# Side-chain changes in a minibinder against ribosomal protein uL11

The target is large ribosomal subunit protein uL11 from Canis lupus familiaris.

Target sequence: MPPKFDPNEIKVVYLRCTGGEVGATSALAPKIGPLGLSPKKVGDDIAKATGDWKGLRITVKLTIQNRQAQIEVVPSASALIIKALKEPPRDRKKQKNIKHSGNITFDEIVNIARQMRHRSLARELSGTIKEILGTAQSVGCNVDGRHPHDIIDDINSGAVECPAS

Starting binder sequence: NRDFFRLQALWDLIDDADDDDDDVDFDELYAIVQALGQSDDPDVRSIAKAVLEAIREKRRRRRR

Computed backbone of the complex, before any changes:
């Protein structure tokens, strides 16, 4: 027998949105309206919580209990890479001159790997680093001016040494 | 959880796919995400549900 609805029960809902934007209530309403939440209120709260990721497609975790939603940004590896691509803080609405597209440093890859460590099953940071490099390849981003697959090969051969932690 | 990581990566792929991008096989992705959604991890189940909904929305838009 399925349990009856209990507003004290914790519900988790994942969403994609563009950071800093009030998302379409039509996508939000079916997910949270039956849980007793205002789609407009929650949409406004998401926009406020995602301000640091303005213009980026990101994942948001809603933890819903007692007709209230706790909002947590759960950036994917690709979102962290795109943010690290140095979308210039001085570029406001429209970026006409994109000079830095597609390249980040290996140190930035390592920093992203540290942030993602808790979601990785790799026993060592080097395994997590290779996962992030694979994501960089999918994004189309170079690392230290090299193709990410070449760096993965160098890690596997021992030509590139990764920090332990 | 590795399955969570994979589901985020798949969601990024689905989100970046253009409505008329024939290179993305949403039927195949749906089956993969559906299998991942059989996880014992409630966070993996929840994100997989969201990814399945995203695939269904993309499929509706392509039918036009």
């Amino acid at each position: 027998m399925p349990p009856k609805f209990d507003p004290n029960e914790i519900k988790v809902v994942y969403l994609r949105c563009t950071g800093g934007e009030v998302g379409a209530t039509s996508a939000l309403a079916p997910k949270i309206g039956p849980l007793g939440l205002s789609p407009k209120k929650v949409g406004d709260d998401i926009a406020k919580a995602t301000g640091d990721w303005k213009g980026l497609r990101i994942t948001v975790k809603l933890t819903i209990q007692n007709r209230q939603a706790q909002i947590e940004v759960v950036p994917s590896a690709s979102a962290l890479i795109i943010k690290a691509l140095k979308e210039p803080p001085r570029d406001r609405k429209k970026q006409k001159n994109i000079k830095h597209s597609g390249n980040i440093t290996f140190d930035e890859i390592v920093n992203i790997a540290r942030q993602m460590r808790h979601r990785s099953l790799a026993r060592e940071l080097s395994g997590t680093i290779k996962e992030i490099l694979g994501t960089a390849q999918s994004v189309g981003c170079n690392v230290d001016g090299r193709h990410p697959h070449d760096i993965i090969d160098d890690i596997n051969s021992g030509a590139v040494e990764c920090p332990a932690s | 959880n590795r399955d969570f990581f994979r589901l985020q990566a798949l969601w990024d792929l689905i989100d970046d796919a253009d409505d008329d991008d024939d290179d993305v096989d949403f039927d195949e992705l749906y089956a993969i995400v559906q299998a991942l959604g059989q996880s014992d991890d409630p966070d993996v189940r929840s994100i997989a549900k969201a990814v399945l909904e995203a695939i269904r929305e993309k499929r509706r838009r392509r039918r036009r």

All structures and outcomes described here are computed predictions, untested by experiment.

## The strand surface around target Y14 and R16

In round 1, the W11->E change in the binder's first helix seems to hurt predicted binding. The tryptophan lies across target Y14, L15 and R16. Glutamate forms a salt bridge with R16 and a hydrogen bond with target T59, but leaves Y14 and L15, and binder D43 loses its salt bridge to target K61. New polar contacts apparently cannot replace a broad aromatic face on this strand, so W11 stays.

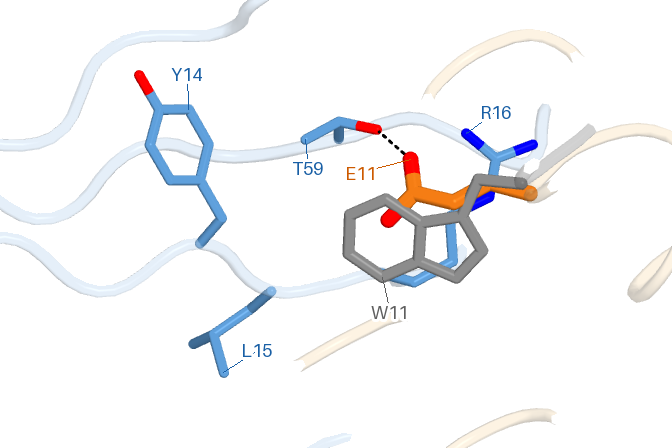
W11->E is shown with the old side chain in gray, the new one in orange, and target Y14, L15, R16 and T59 in blue. Each close-up shows one of several predicted models, with close polar atoms joined by dashes; the description keeps to bonds found in a majority of the models.

Round 2 shows what I47->W, in the third helix, does to the starting binder: it sharply lowers predicted affinity. Isoleucine rests against target Y14, whereas the tryptophan variant cannot be placed on the target with confidence. The bulky ring may not fit here, though no reliable contacts remain to confirm this. The change is dropped.

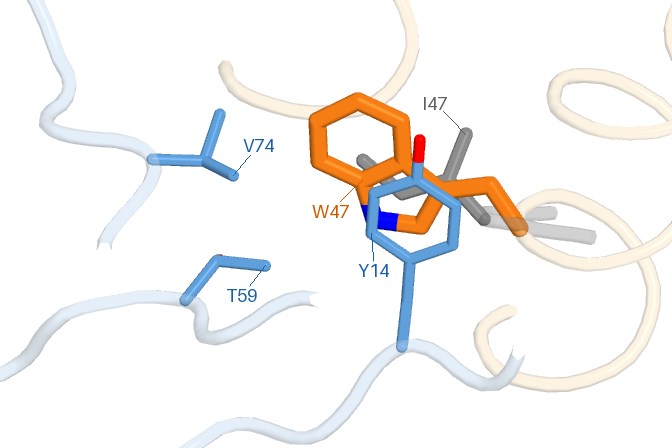
I47->W is shown with target Y14, T59 and V74.

For predicted binding, D15->Q in round 3 is very harmful. This first-helix aspartate forms salt bridges with target R16 and R57, and with glutamine the binder has no dependable docked position. A neutral amide presumably cannot stand in for a negative charge beside these arginines. D15 is retained.

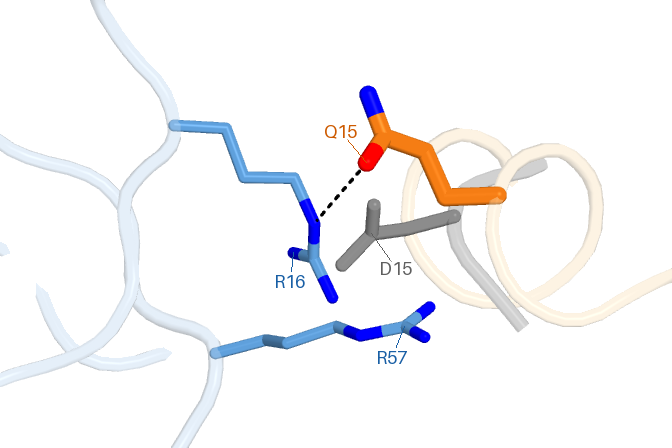
D15->Q is shown with target R16 and R57.

In round 4, modelled engagement of the target by the I47->M variant remains about the same. Methionine touches target Y14 as isoleucine does, suggesting that a flexible hydrophobic chain fits where tryptophan may not. Added backbone hydrogen bonds from the binder's N terminus to target H118 and R119 bring no evident gain, and the starting sequence remains the best design so far.

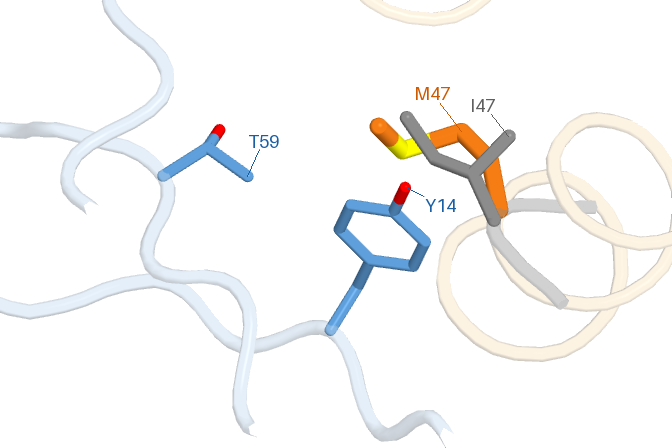
I47->M is shown with target Y14 and T59.

Round 5 makes two changes to the third helix, S46->N and I47->L, and the predicted outcome is a slight improvement. Asparagine keeps serine's contact with target Y14 and also reaches target V12, while leucine sits against Y14 as isoleucine does. Wider coverage of the strand may explain the gain, but neither change is tested alone. Both are carried forward.

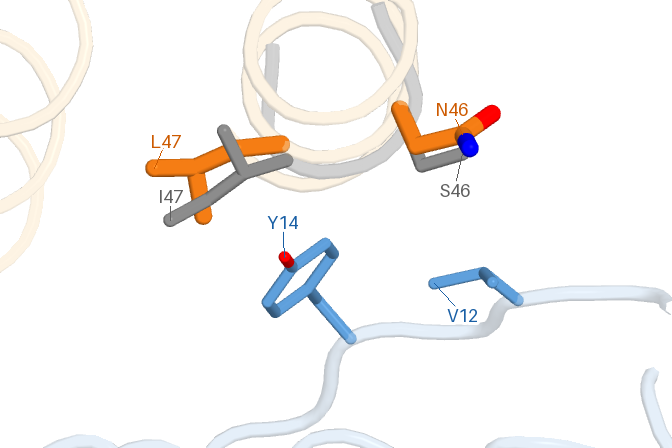
S46->N and I47->L are shown with target V12 and Y14.

## The binder's N-terminal end and the region of target R119

In round 6, the first-helix changes R2->Q and Q8->T seem to do little to predicted binding. Binder position 2 trades a salt bridge with target E131 for contact with target L121. Threonine stays against target S76 but lacks glutamine's hydrogen bond to the target V74 backbone, while binder D16 gains a salt bridge with target R92. Losses and gains may cancel, and neither change is kept.

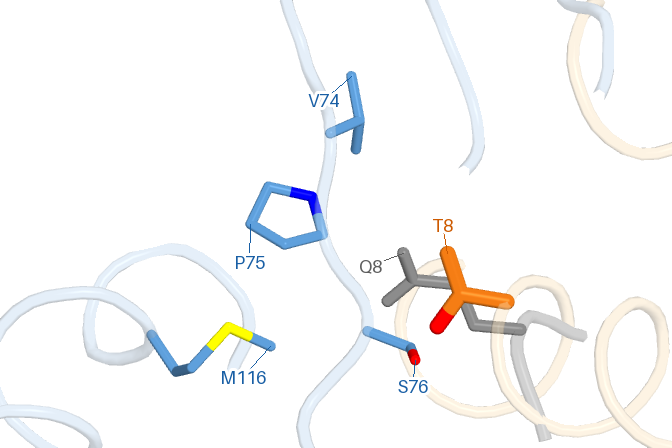
Q8->T is shown with target V74, P75, S76 and M116.

The effect of N1->L, at the binder's tip in round 7, is to lower predicted affinity. In the best design so far, asparagine only grazes target R119, S120 and L121. Leucine settles against them, but binder F4 loses contact with R119, and binder D15 lies less closely against target R16. A tighter fit at the tip may come at the expense of the first helix, and the change is set aside.

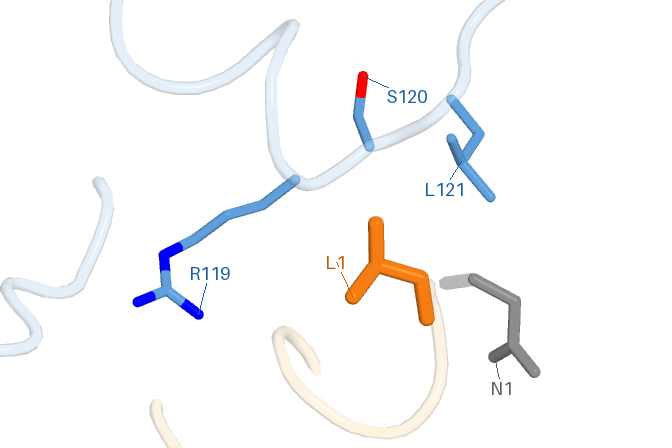
N1->L is shown with target R119, S120 and L121.

For modelled binding, F5->M in round 8 is slightly beneficial. Phenylalanine at this first-helix position touches target M116 and E131. Methionine touches target M116 and R119, and binder R2 gains a backbone hydrogen bond with R119. The slimmer, more flexible chain may let the helix seat more comfortably, and M5 joins the best design so far.

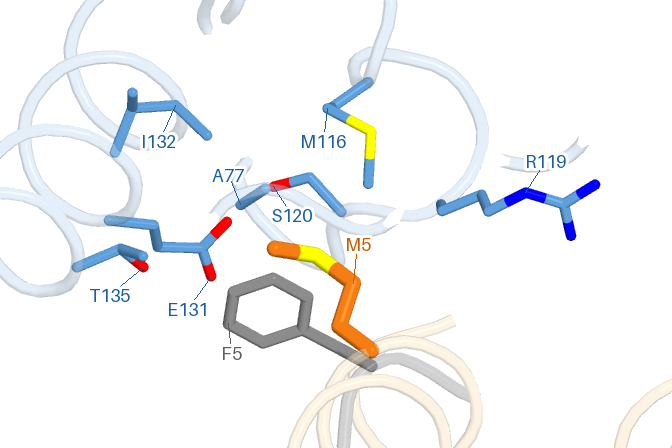
F5->M is shown with nearby target residues, including M116, R119 and E131.

## The target strand's backbone and the binder's first helix

In round 9, predicted engagement by the variant carrying A50->S and R63->N, both in the third helix, strengthens. Serine preserves alanine's contact with target Y14 and adds a hydrogen bond to its backbone. Binder position 63 makes no lasting target contact before or after. The small hydroxyl side chain is therefore the likelier cause, although the pairing leaves this unproven. Both changes are kept.

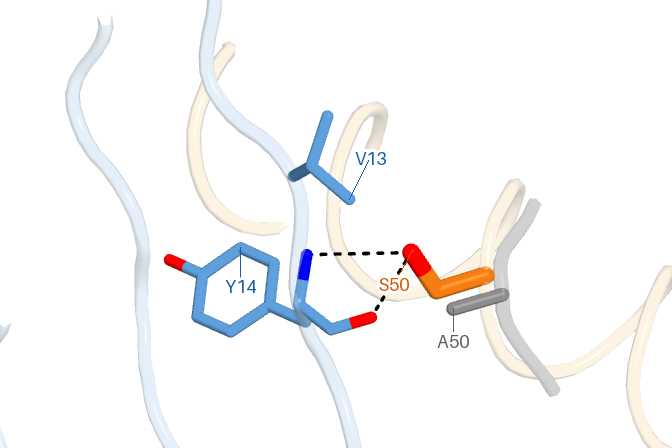
A50->S is shown with target V13 and Y14.

Round 10 changes the binder by N1->V, M5->H and D15->Y, and the predicted outcome is a steep decline. Beforehand, N1 hydrogen-bonds through its backbone to target R119, M5 lies against target M116 and R119, and D15 pairs with target R16 and R57. Afterwards, no trustworthy arrangement of the complex emerges. Losing the aspartate's charge would fit round 3, but the other changes may contribute. All three are discarded.

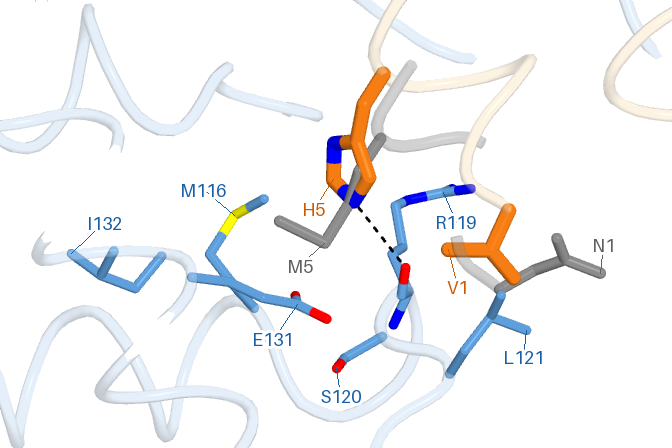
N1->V and M5->H are shown with target M116, R119, S120, L121, E131 and I132.

In round 11, the D12->E and S50->L changes seem to hurt predicted binding badly. In the first helix, glutamate keeps aspartate's salt bridge with target R16 and hydrogen bond with target S76, and adds one to target S78. Leucine still touches target Y14 but cannot make serine's hydrogen bond to its backbone. Binder N46 gains a bond to the target V12 backbone, yet binder R2, F4 and Q8 lose contacts with target L121, R119 and P75, respectively. The larger side chains may shift the binder, though their effects cannot be separated. D12 and S50 stay.

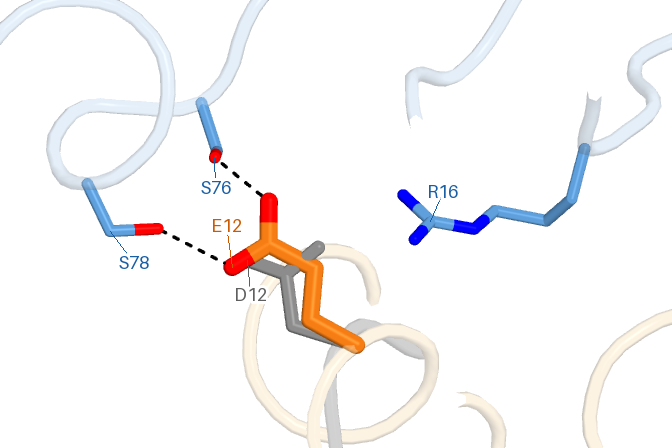
D12->E is shown with target R16, S76 and S78.

## The margins of the interface

Round 12 shows what N1->S, D18->G and D27->E do together: they slightly raise predicted affinity. Serine only brushes target H118 and R119, where asparagine makes a backbone hydrogen bond to R119. Binder positions 18, in a loop, and 27, in the second helix, have no persistent target contact in either form. The contacts do not explain the gain, but all three changes are carried forward.

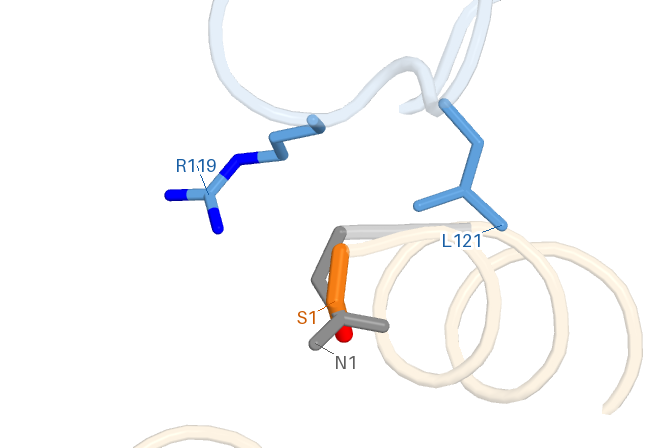
N1->S is shown with target R119 and L121.

For predicted binding, the combination of S1->N, Q34->E and N46->H in round 13 is largely inconsequential. Asparagine restores the backbone hydrogen bond with target R119 and touches target L121, and binder D43 gains a salt bridge with R119. Histidine meets target V12 and Y14 just as binder N46 does, while position 34 in the second helix still has no stable partner on the target. Extra contacts need not mean a better design, and none of these changes is kept.

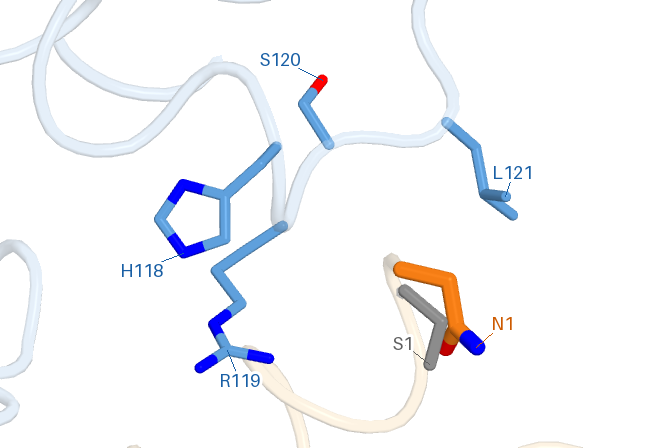
S1->N is shown with target H118, R119, S120 and L121.

In round 14, modelled engagement of the target by the A54->F variant intensifies. Alanine at this third-helix position makes no sustained target contact, whereas phenylalanine reaches target R16. Aromatic rings can lie favorably against arginine's long chain and flat, charged end, which plausibly accounts for the gain. The change is kept.

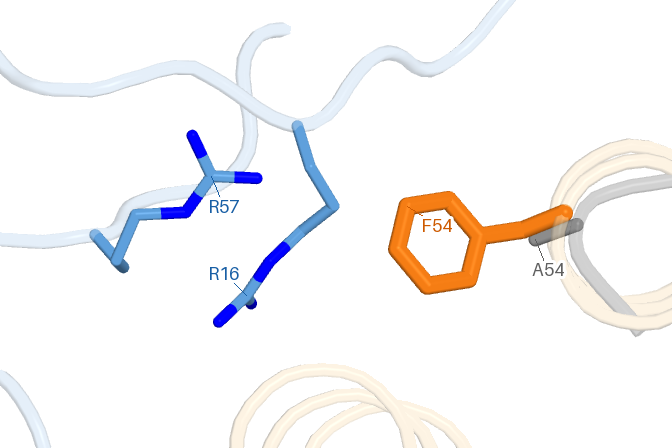
A54->F is shown with target R16 and R57.

## The interface as a whole

The best design overall comes from round 14 and is predicted to be far better than the start, with a confidently modelled interface. It carries N1->S, F5->M, D18->G, D27->E, S46->N, I47->L, A50->S, A54->F and R63->N.

Final binder sequence: SRDFMRLQALWDLIDDAGDDDDDVDFEELYAIVQALGQSDDPDVRNLAKSVLEFIREKRRRRNR

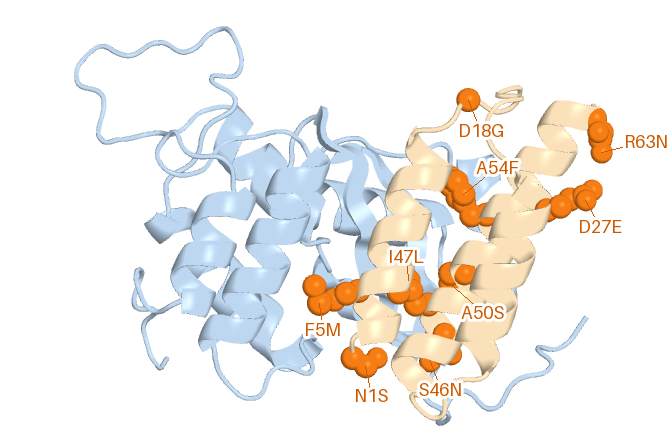
The whole final complex is shown with the target in pale blue, the binder in pale orange, and the side chains that differ from the start as orange spheres.

The predictions favor a binder that surrounds target Y14 and R16. On the first helix, this means a broad aromatic side chain at position 11 and negative charges at 12 and 15, which meet R16 and, from position 15, target R57. On the third helix, it means a medium-sized hydrophobic residue at 47, an aromatic ring at 54 and probably a small hydrogen-bonding residue at 50. Around this center, binder M5 offers a flexible hydrophobic chain to target M116 and R119, binder Q8 bonds to the backbone of target V74 and P75, and binder D43 and E57 pair with target K61 and K31, respectively.

The predictions argue against removing the charge at binder position 15, exchanging W11 for glutamate, placing tryptophan at 47 or leucine at 1, and enlarging positions 12 and 50 together.